# Recognition of a bacterial cupin barrel by a minibinder

The target is a bacterial Cupin 2 conserved barrel domain protein, from a family built around a compact β-barrel. Its partner is a designed minibinder of 87 residues.

Target sequence: MKKHNVFDIDGMEMPAGRRTRVMIGSNGAIDGEYFCQGYVVIYPDGSIPMHEHETVETYTILKGSGRMTVDGEVSEVREGDFVYIDSHKEHELVNTGDEDLHMMFVYAPKMVVAHWAEEQAGRV

Starting binder sequence: GAEEVLERLLAANFSDEEFRAVFAGMTDEEAEQLARAIQNRMSQIARETRQAGRRRPNKRDRALLKKLMRLLKLVIAEHGLKGFIID

Predicted starting complex, target first:
Amino acid sequence: MKKHNVFDIDGMEMPAGRRTRVMIGSNGAIDGEYFCQGYVVIYPDGSIPMHEHETVETYTILKGSGRMTVDGEVSEVREGDFVYIDSHKEHELVNTGDEDLHMMFVYAPKMVVAHWAEEQAGRV
Amino acid sequence: GAEEVLERLLAANFSDEEFRAVFAGMTDEEAEQLARAIQNRMSQIARETRQAGRRRPNKRDRALLKKLMRLLKLVIAEHGLKGFIID
């Protein structure tokens, strides 16, 4: 059994006002097969900016609320929501609340290459 | 090594095109090592923020994070690097 607690992991600070912790998979606390799984805390006014990738992904909202965009379709999300993001669909999650938004993600397959909207649109 | 390269890049006032030219001159191995050094720095900021008792990075560290992410995106794109977390 390989076990780690999210709150024992430093994670990475991201510029858009979030801390991302990779728990399972590539450079994660647990080196696992097939998928990558992590835990994100998005501060008030923070976000996961618009991006896309080949891997399919899920977001699970564990605490708080926000605004989710997938290929231009916008929905409010709240605790208990699961979001399935098909391969290559652009997606963004914005914390619209006054408290931290806690989200768990899963990527499959394990290896991820990011294509940010700015790069694909010819923007920097 | 990669940390010294990163410090020079962080000190540089280059355009994206100028950074791409630097990255194009790297081997895939050098680019991967740089990308890891960038993520290690982002982790260091997270650790230091927590150790200082702050919930969030300060203004200076937020500015540094923006440049780190900019460099990371450029080096990933130039070399097609895989396995770097984006969420």

The site has two parts. Along an exposed stretch of the target, Asp10 to Pro15, acidic and nonpolar side chains meet the binder's third and fourth helices. A pocket lined by target His51, Glu57, Tyr59, Phe105 and Tyr107 receives the binder's C-terminal tail.

Each round applies substitutions to the incumbent, the best design so far, and is judged against it. All structures and changes in binding are computed predictions, with no measurement to confirm them.

## Round 1: Arg55 to Ile, Lys82 to Phe

With Arg55 to Ile and Lys82 to Phe, the complex is predicted to be far weaker than with the starting design, which remains the incumbent. Binder Arg55 forms a salt bridge with target Asp100, while binder Lys82 rests against target Met111 and Val113. Losing the bridge may matter, but the variant has no reliable modelled position from which to assign a cause.

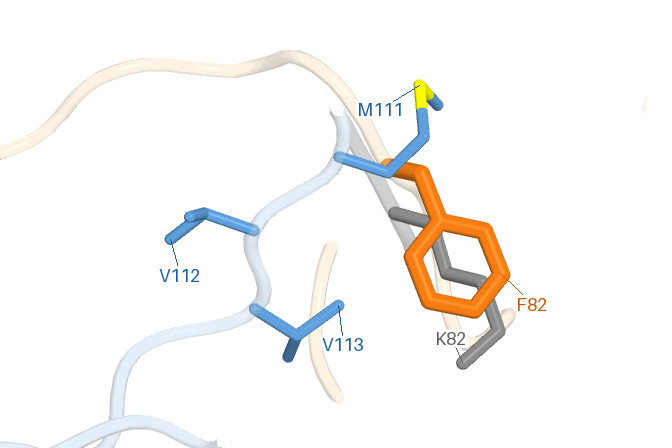
Lys82 to Phe, with the old side chain in gray, the new one in orange, and target Met111, Val112 and Val113 in blue. Each close-up shows one of several predicted models, with close polar atoms joined by dashes; the text goes by what most predictions agree on, which may be fewer bonds.

## Round 2: Arg36 to Ser, Leu65 to Lys

Bearing Arg36 to Ser and Leu65 to Lys, the binder is expected to bind much less strongly. In the incumbent, Arg36 hydrogen-bonds to target Asn27, and Leu65, on helix 4, lies against target Glu13 and Pro15. The variant cannot be placed with confidence and is dropped. One possible cost is a charge where leucine covers the nonpolar proline ring.

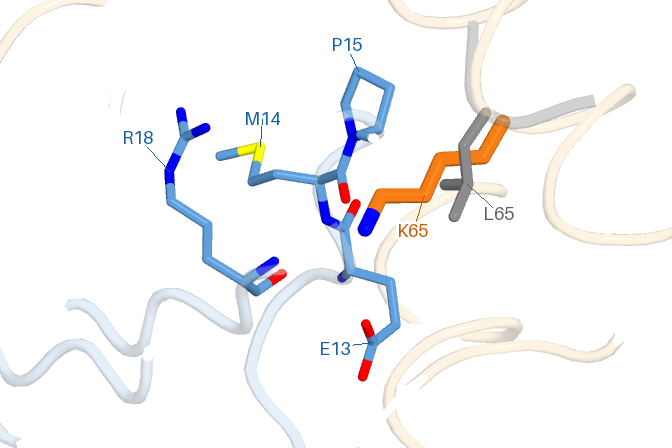
Leu65 to Lys, overlaid on the incumbent's pose beside target Glu13, Met14 and Pro15.

## Round 3: Arg47 to Asn, Arg56 to Trp

Arg47 to Asn with Arg56 to Trp is predicted to strongly disfavor complex formation. Binder Arg47, on helix 3, pairs with target Asp10, and binder Arg56, in the following loop, leans on target Tyr43. Short, neutral asparagine cannot reproduce the ion pair, though no dependable structure emerges to show what either new residue does. Neither is kept.

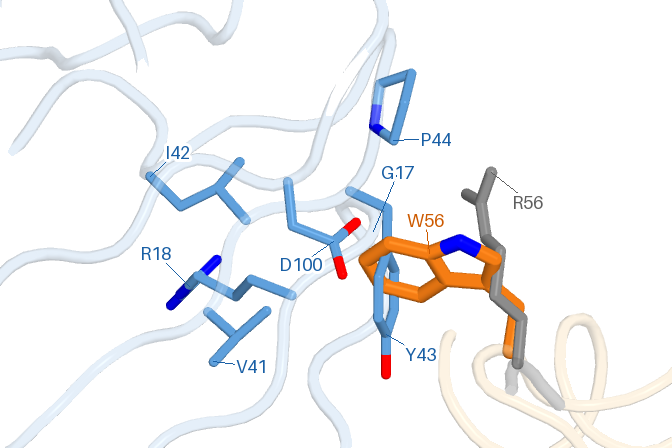
Arg56 to Trp, overlaid on the incumbent's pose near target Gly17, Tyr43 and Pro44.

## Round 4: Pro57 to Arg, Leu65 to His, Ile86 to Leu

For Pro57 to Arg, Leu65 to His and Ile86 to Leu, the predicted outcome is a large loss of affinity. Both parts of the site are involved: binder Pro57 and Leu65 touch target Glu13, while binder Ile86 meets target Trp116 and makes a backbone hydrogen bond to target Arg18. The new arrangement is too uncertain to explain the loss, and the incumbent stands.

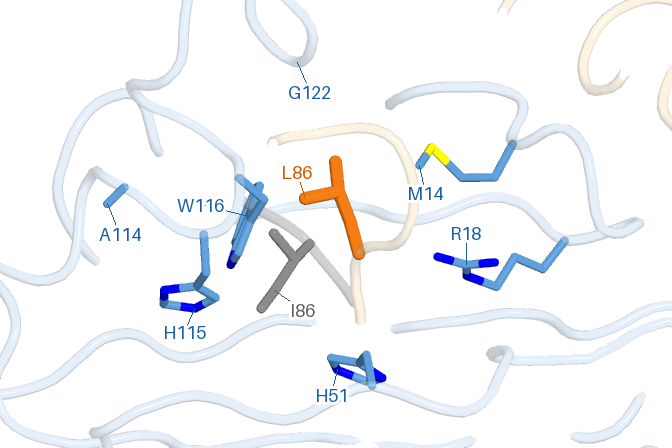
Ile86 to Leu among target Met14, Arg18 and Trp116.

## Round 5: Arg47 to Lys, Arg56 to Lys

The complex carrying Arg47 to Lys and Arg56 to Lys is modelled as less tight, so the variant is discarded. Binder Lys56 still touches target Tyr43, and binder Lys47 touches target Asp10 but forms no salt bridge. Farther away, binder Asp87 loses contact with target Tyr107. Conserving charge is apparently insufficient, perhaps because lysine lacks the reach and hydrogen-bonding geometry of arginine.

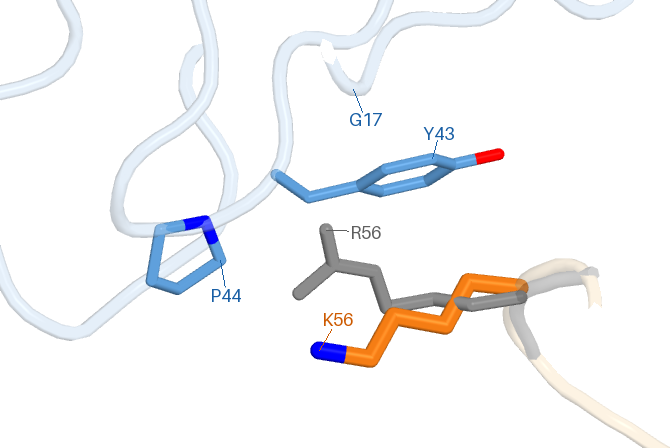
Arg56 to Lys beside target Gly17, Tyr43 and Pro44.

## Round 6: Gln39 to Ile, Arg47 to Lys

With Gln39 to Ile and Arg47 to Lys, the binder is predicted to bind less strongly and is set aside. Its Ile39 lies on target Met12, as glutamine does. The bridge to target Asp10 and the tail's contact with target Tyr107 disappear again, although binder Arg50 gains a hydrogen bond to the backbone of target Phe7. Lys47, shared with the previous round, is the likelier cause, but has not been isolated.

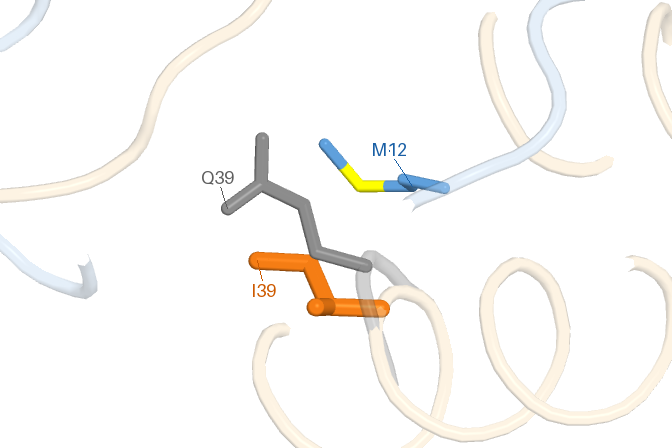
Gln39 to Ile next to target Met12.

## Round 7: Arg50 to Glu, Gly83 to Glu

Arg50 to Glu with Gly83 to Glu is computed to favor complex formation, and both enter the incumbent. Binder Arg50 bridges to target Asp10 but sits close to the positive charges of target Arg19 and Arg21. Glutamate replaces that arrangement with a salt bridge to Arg19. In the tail, binder Glu83 meets target Met111, and the backbone hydrogen bond with target Val112 passes from binder position 83 to Lys82. Relief of repulsion and the adjusted tail may both contribute.

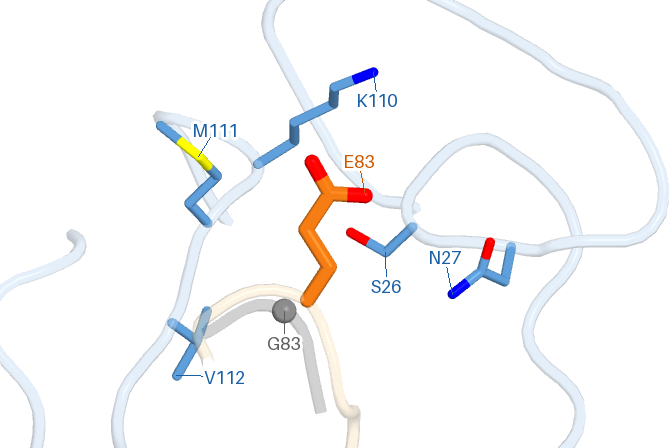
Gly83 to Glu near target Ser26, Asn27, Met111 and Val112.

## Round 8: Ser15 to Pro, Ile85 to Tyr

For Ser15 to Pro and Ile85 to Tyr, the prediction is essentially unchanged affinity, and neither is retained. Binder position 15 makes no lasting contact. Binder Ile85 sits among target Val22, Cys36, Phe105 and Tyr107, whereas tyrosine reaches target His51, His53 and Glu57 and hydrogen-bonds to them. Meanwhile, backbone hydrogen bonds are lost from binder Ala46 to target Arg19 and from binder Asp87 to target Arg18. The gains and losses may cancel.

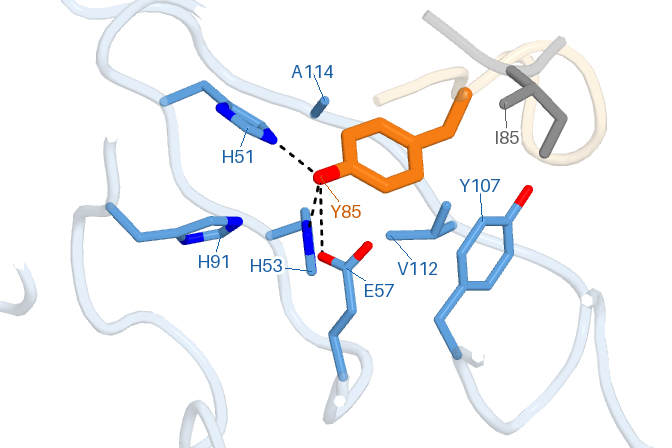
Ile85 to Tyr among target His51, His53, Glu57 and Tyr107.

## Round 9: Met69 to Gln, Ile85 to Tyr, Asp87 to Val

The complex with Met69 to Gln, Ile85 to Tyr and Asp87 to Val is predicted to be tighter, making this variant the incumbent. Binder Tyr85 again bonds to target His51, His53 and Glu57. Binder Val87 gives up aspartate's hydrogen bonds to target His51 and Tyr59, keeps its backbone bonds, and nestles among target Val40, Ile48, Tyr59, Phe105 and Tyr107. Binder Gln69 stays on target Pro15 but leaves target Met14.

Valine plausibly suits this largely nonpolar recess better than a carboxylate, which must shed water and approach the like charge of target Glu57. The credit nevertheless belongs to the substitutions as a group.

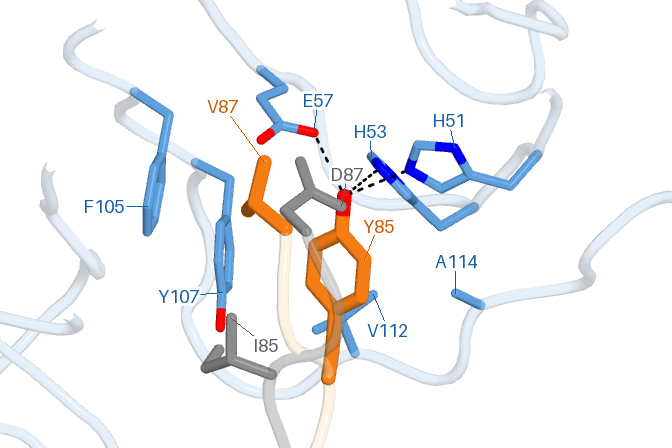
Asp87 to Val and Ile85 to Tyr with target His51, His53, Glu57, Phe105 and Tyr107.

## Round 10: Met42 to Tyr, Tyr85 to Phe

Bearing Met42 to Tyr and Tyr85 to Phe, the binder is expected to bind far less strongly and is dropped. Its Tyr42 preserves methionine's contacts with target Met12, Glu13 and Met14. Its Phe85 keeps most of the ring contacts but, lacking a hydroxyl, cannot hydrogen-bond to target His51, His53 or Glu57. This points to the hydroxyl, although added bulk at position 42 could also cost.

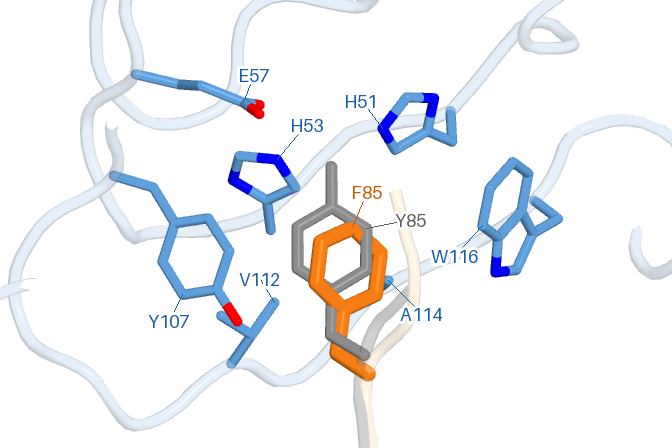
Tyr85 to Phe beside target His51, His53, Glu57 and Trp116.

## Round 11: Tyr85 to Val, Val87 to Asp

Tyr85 to Val with Val87 to Asp is predicted to greatly disfavor association, leaving the incumbent in place. Binder Val85 touches target Val22, Phe105 and Tyr107 but abandons the polar cluster. Binder Asp87 recovers hydrogen bonds to target His51 and Tyr59, yet returns a negative charge beside target Glu57. Those bonds seem a poor exchange for the lost tyrosine network and nonpolar packing.

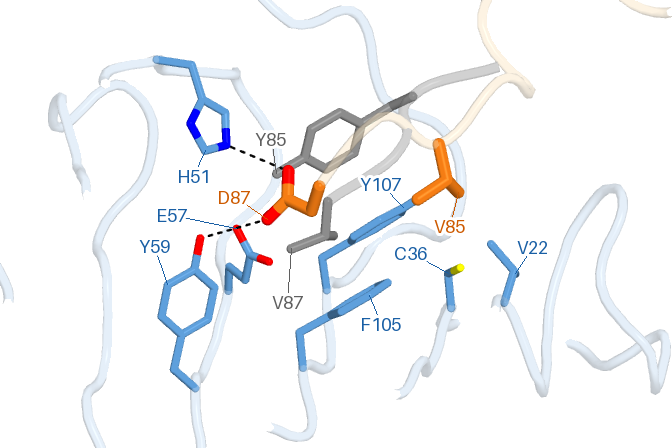
Val87 to Asp and Tyr85 to Val among target Val22, His51, Glu57, Tyr59 and Phe105.

## Round 12: Lys73 to Gln, Tyr85 to Ile

For Lys73 to Gln and Tyr85 to Ile, the computed outcome is a loss of affinity, and neither is kept. Binder Lys73 lies against target Trp116, whereas glutamine only grazes target Gln120. Binder Ile85 returns to the patch around target Val22 and Cys36, and neighboring Ile86 loses its packing. With Val87 present, tyrosine appears preferable at position 85, though the change at 73 clouds the comparison.

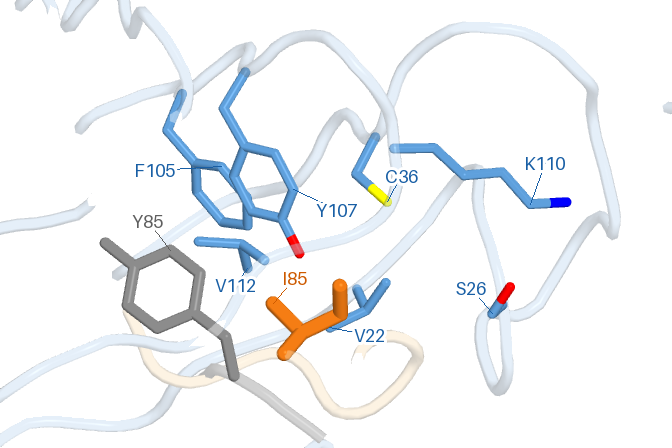
Tyr85 to Ile near target Val22, Cys36, Phe105 and Tyr107.

## Round 13: Met42 to Trp, Leu65 to Asp

The complex carrying Met42 to Trp and Leu65 to Asp is predicted to be much weaker, so the incumbent stays. Binder Met42 fits against target Met12 and Met14, where a rigid indole may be too large. Aspartate at binder position 65 would put an acid beside target Glu13 and remove nonpolar cover from target Pro15. Both explanations are conjectural, since no trustworthy binding mode emerges.

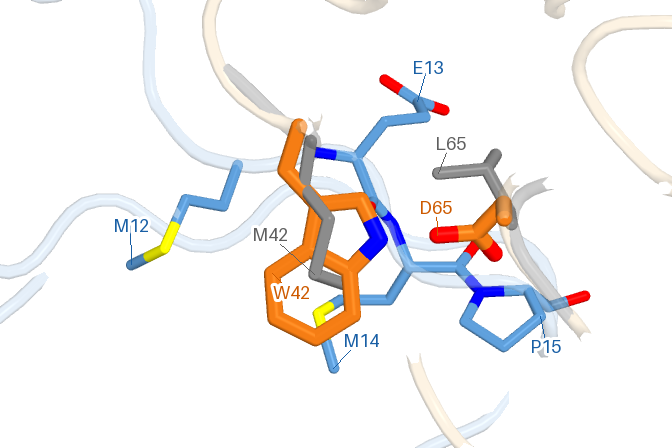
Met42 to Trp and Leu65 to Asp, overlaid on the incumbent's pose along target Met12 through Pro15.

## Round 14: Leu65 to His, Lys82 to Phe

With Leu65 to His and Lys82 to Phe, the binder is modelled to bind far less strongly and is discarded. The incumbent's Lys82 touches target Met111 and pairs backbones with target Val112, while its Leu65 covers target Glu13 and Pro15. The variant's contacts cannot be established. Every polar replacement of Leu65 has accompanied a large predicted loss, suggesting a nonpolar preference, though each comes with other substitutions.

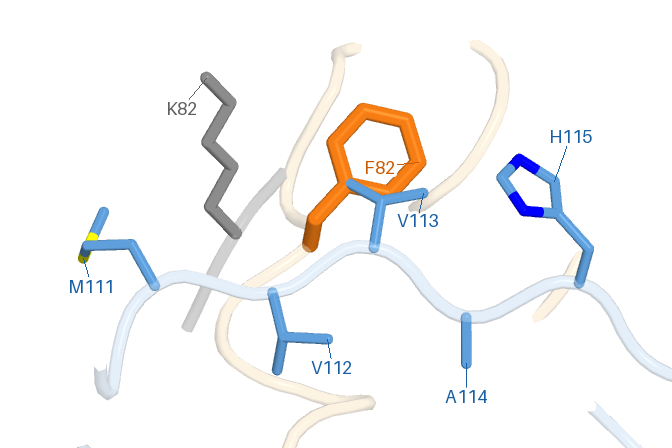
Lys82 to Phe, overlaid on the incumbent's pose beside target Met111, Val112 and Val113.

## Round 15: Arg56 to Val, Glu83 to Lys

Arg56 to Val with Glu83 to Lys is expected to disfavor complex formation, and the incumbent holds. Binder Val56 still meets target Tyr43 but cannot supply arginine's hydrogen bond to the backbone of target Pro44. Binder Lys83 retains glutamate's contacts with target Ser26, Asn27 and Met111, while nearby Tyr85 of the binder loses its bond to target Glu57. Either missing bond could contribute.

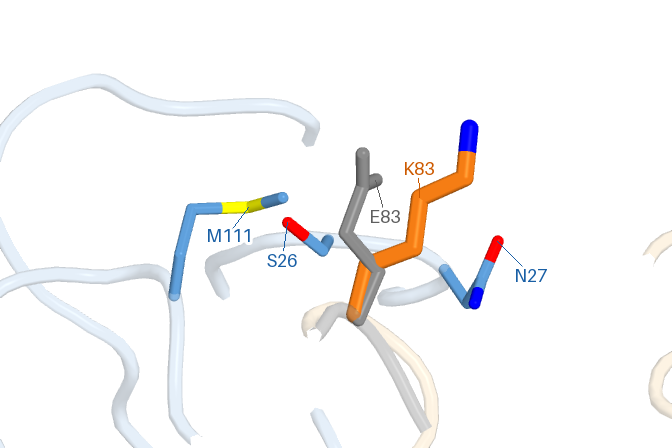
Glu83 to Lys beside target Ser26, Asn27 and Met111.

## Round 16: Arg62 to Tyr, Lys66 to Arg

For Arg62 to Tyr and Lys66 to Arg, the predicted outcome is a gain of affinity, and both are carried forward. On helix 4, binder Arg62 has no persistent target partner, but tyrosine settles against target Pro15, which binder position 66 continues to touch. Aromatic faces pair well with proline rings, a plausible source of the gain. Hydrogen bonds also appear from binder Glu83 to target Ser26 and from the backbone of binder Ile86 to target Arg18, so the benefit may be distributed.

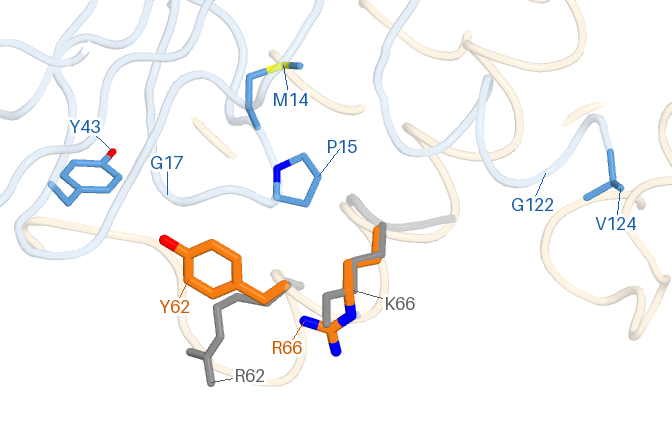
Arg62 to Tyr and Lys66 to Arg around target Met14, Pro15 and Gly17.

## Round 17: Ala46 to Trp, Arg56 to Val

The complex with Ala46 to Trp and Arg56 to Val is computed to be far less tight, and the variant is dropped. Binder Ala46 sits against target Glu13 and Arg19, probably with little room for tryptophan. Valine again removes the side chain that bonds to target Pro44. Crowding may compound that loss, but the variant's placement is too uncertain to tell.

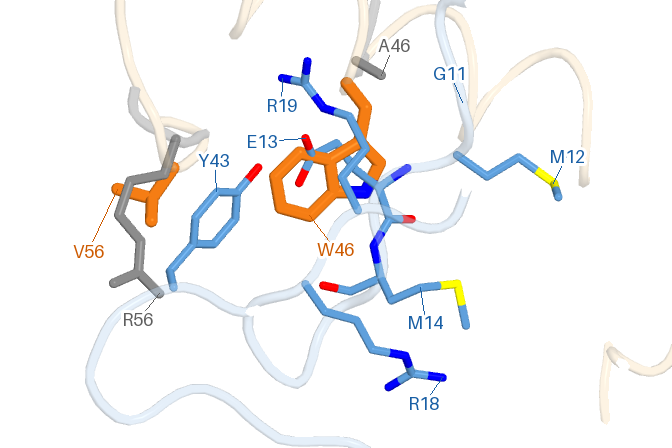
Ala46 to Trp and Arg56 to Val, overlaid on the incumbent's pose near target Glu13, Arg19 and Tyr43.

## Round 18: Arg36 to Phe, Lys82 to Tyr

Bearing Arg36 to Phe and Lys82 to Tyr, the binder is predicted to bind about as strongly, and does not replace the incumbent. Its Phe36 rests on target Asn27, which arginine only brushes. Its Tyr82 lies against target Val112 and Val113 without the backbone hydrogen bond, and its Glu83 loses contact with target Ser26 and Met111. New packing may balance these losses, so an aromatic residue at position 82 seems tolerable here.

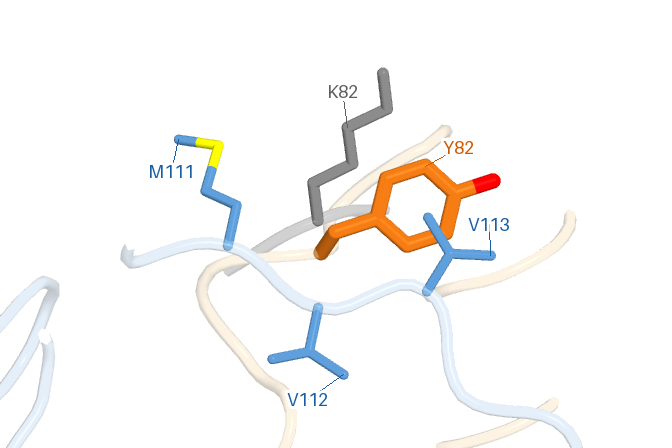
Lys82 to Tyr beside target Met111, Val112 and Val113.

## Round 19: Ser43 to His, Arg56 to Val, Phe84 to Ser

Together, Ser43 to His, Arg56 to Val and Phe84 to Ser are predicted to strongly disfavor binding, and none is kept. Binder Ser43 and Arg56 hydrogen-bond to the target backbone at Gly11 and Pro44, respectively, while binder Phe84 scarcely reaches target Asn27. Disturbing those bonds may explain the loss, although no convincing structure of the new complex is available.

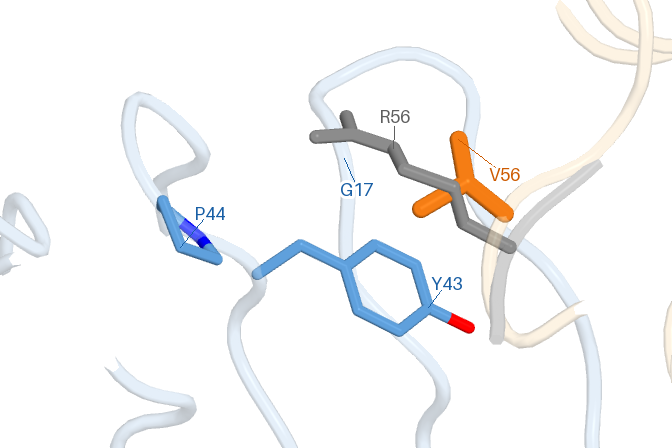
Arg56 to Val, overlaid on the incumbent's pose beside target Gly17, Tyr43 and Pro44.

## The resulting design

The best design is the incumbent from round 16, predicted to bind far better than the start through a confidently modelled interface. It carries Arg50 to Glu, Arg62 to Tyr, Lys66 to Arg, Met69 to Gln, Gly83 to Glu, Ile85 to Tyr and Asp87 to Val.

Final binder sequence: GAEEVLERLLAANFSDEEFRAVFAGMTDEEAEQLARAIQNRMSQIARETEQAGRRRPNKRDYALLRKLQRLLKLVIAEHGLKEFYIV

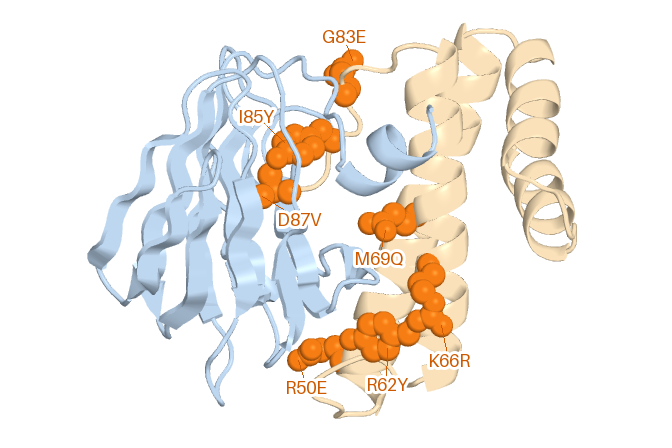
The final complex, with the target in pale blue, the binder in pale orange, and side chains that differ from the start as orange spheres.

## What this target asks of a binder

Because the substitutions come in groups, each positional preference is an inference. In the pocket, the predictions favor tyrosine at binder position 85, its hydroxyl reaching target His51, His53 and Glu57, together with a small nonpolar residue such as valine at binder position 87. The tail's backbone adds hydrogen bonds to target Arg18, Thr20 and Val112.

On the exposed surface, they favor matched charges: binder Arg47 opposite target Asp10, binder Glu50 opposite target Arg19, and binder Arg55 opposite target Asp100. They also favor binder Arg56 reaching target Tyr43 and Pro44, a flexible binder Met42 against target Met12 and Met14, and binder Leu65 and Tyr62 around target Pro15.

Within the binder, the predictions argue against bulky rings at positions 42, 43 and 46, polar residues at 65, lysine as a stand-in for Arg47, loss of the Tyr85 hydroxyl, and like charges facing the target from positions 50 and 87.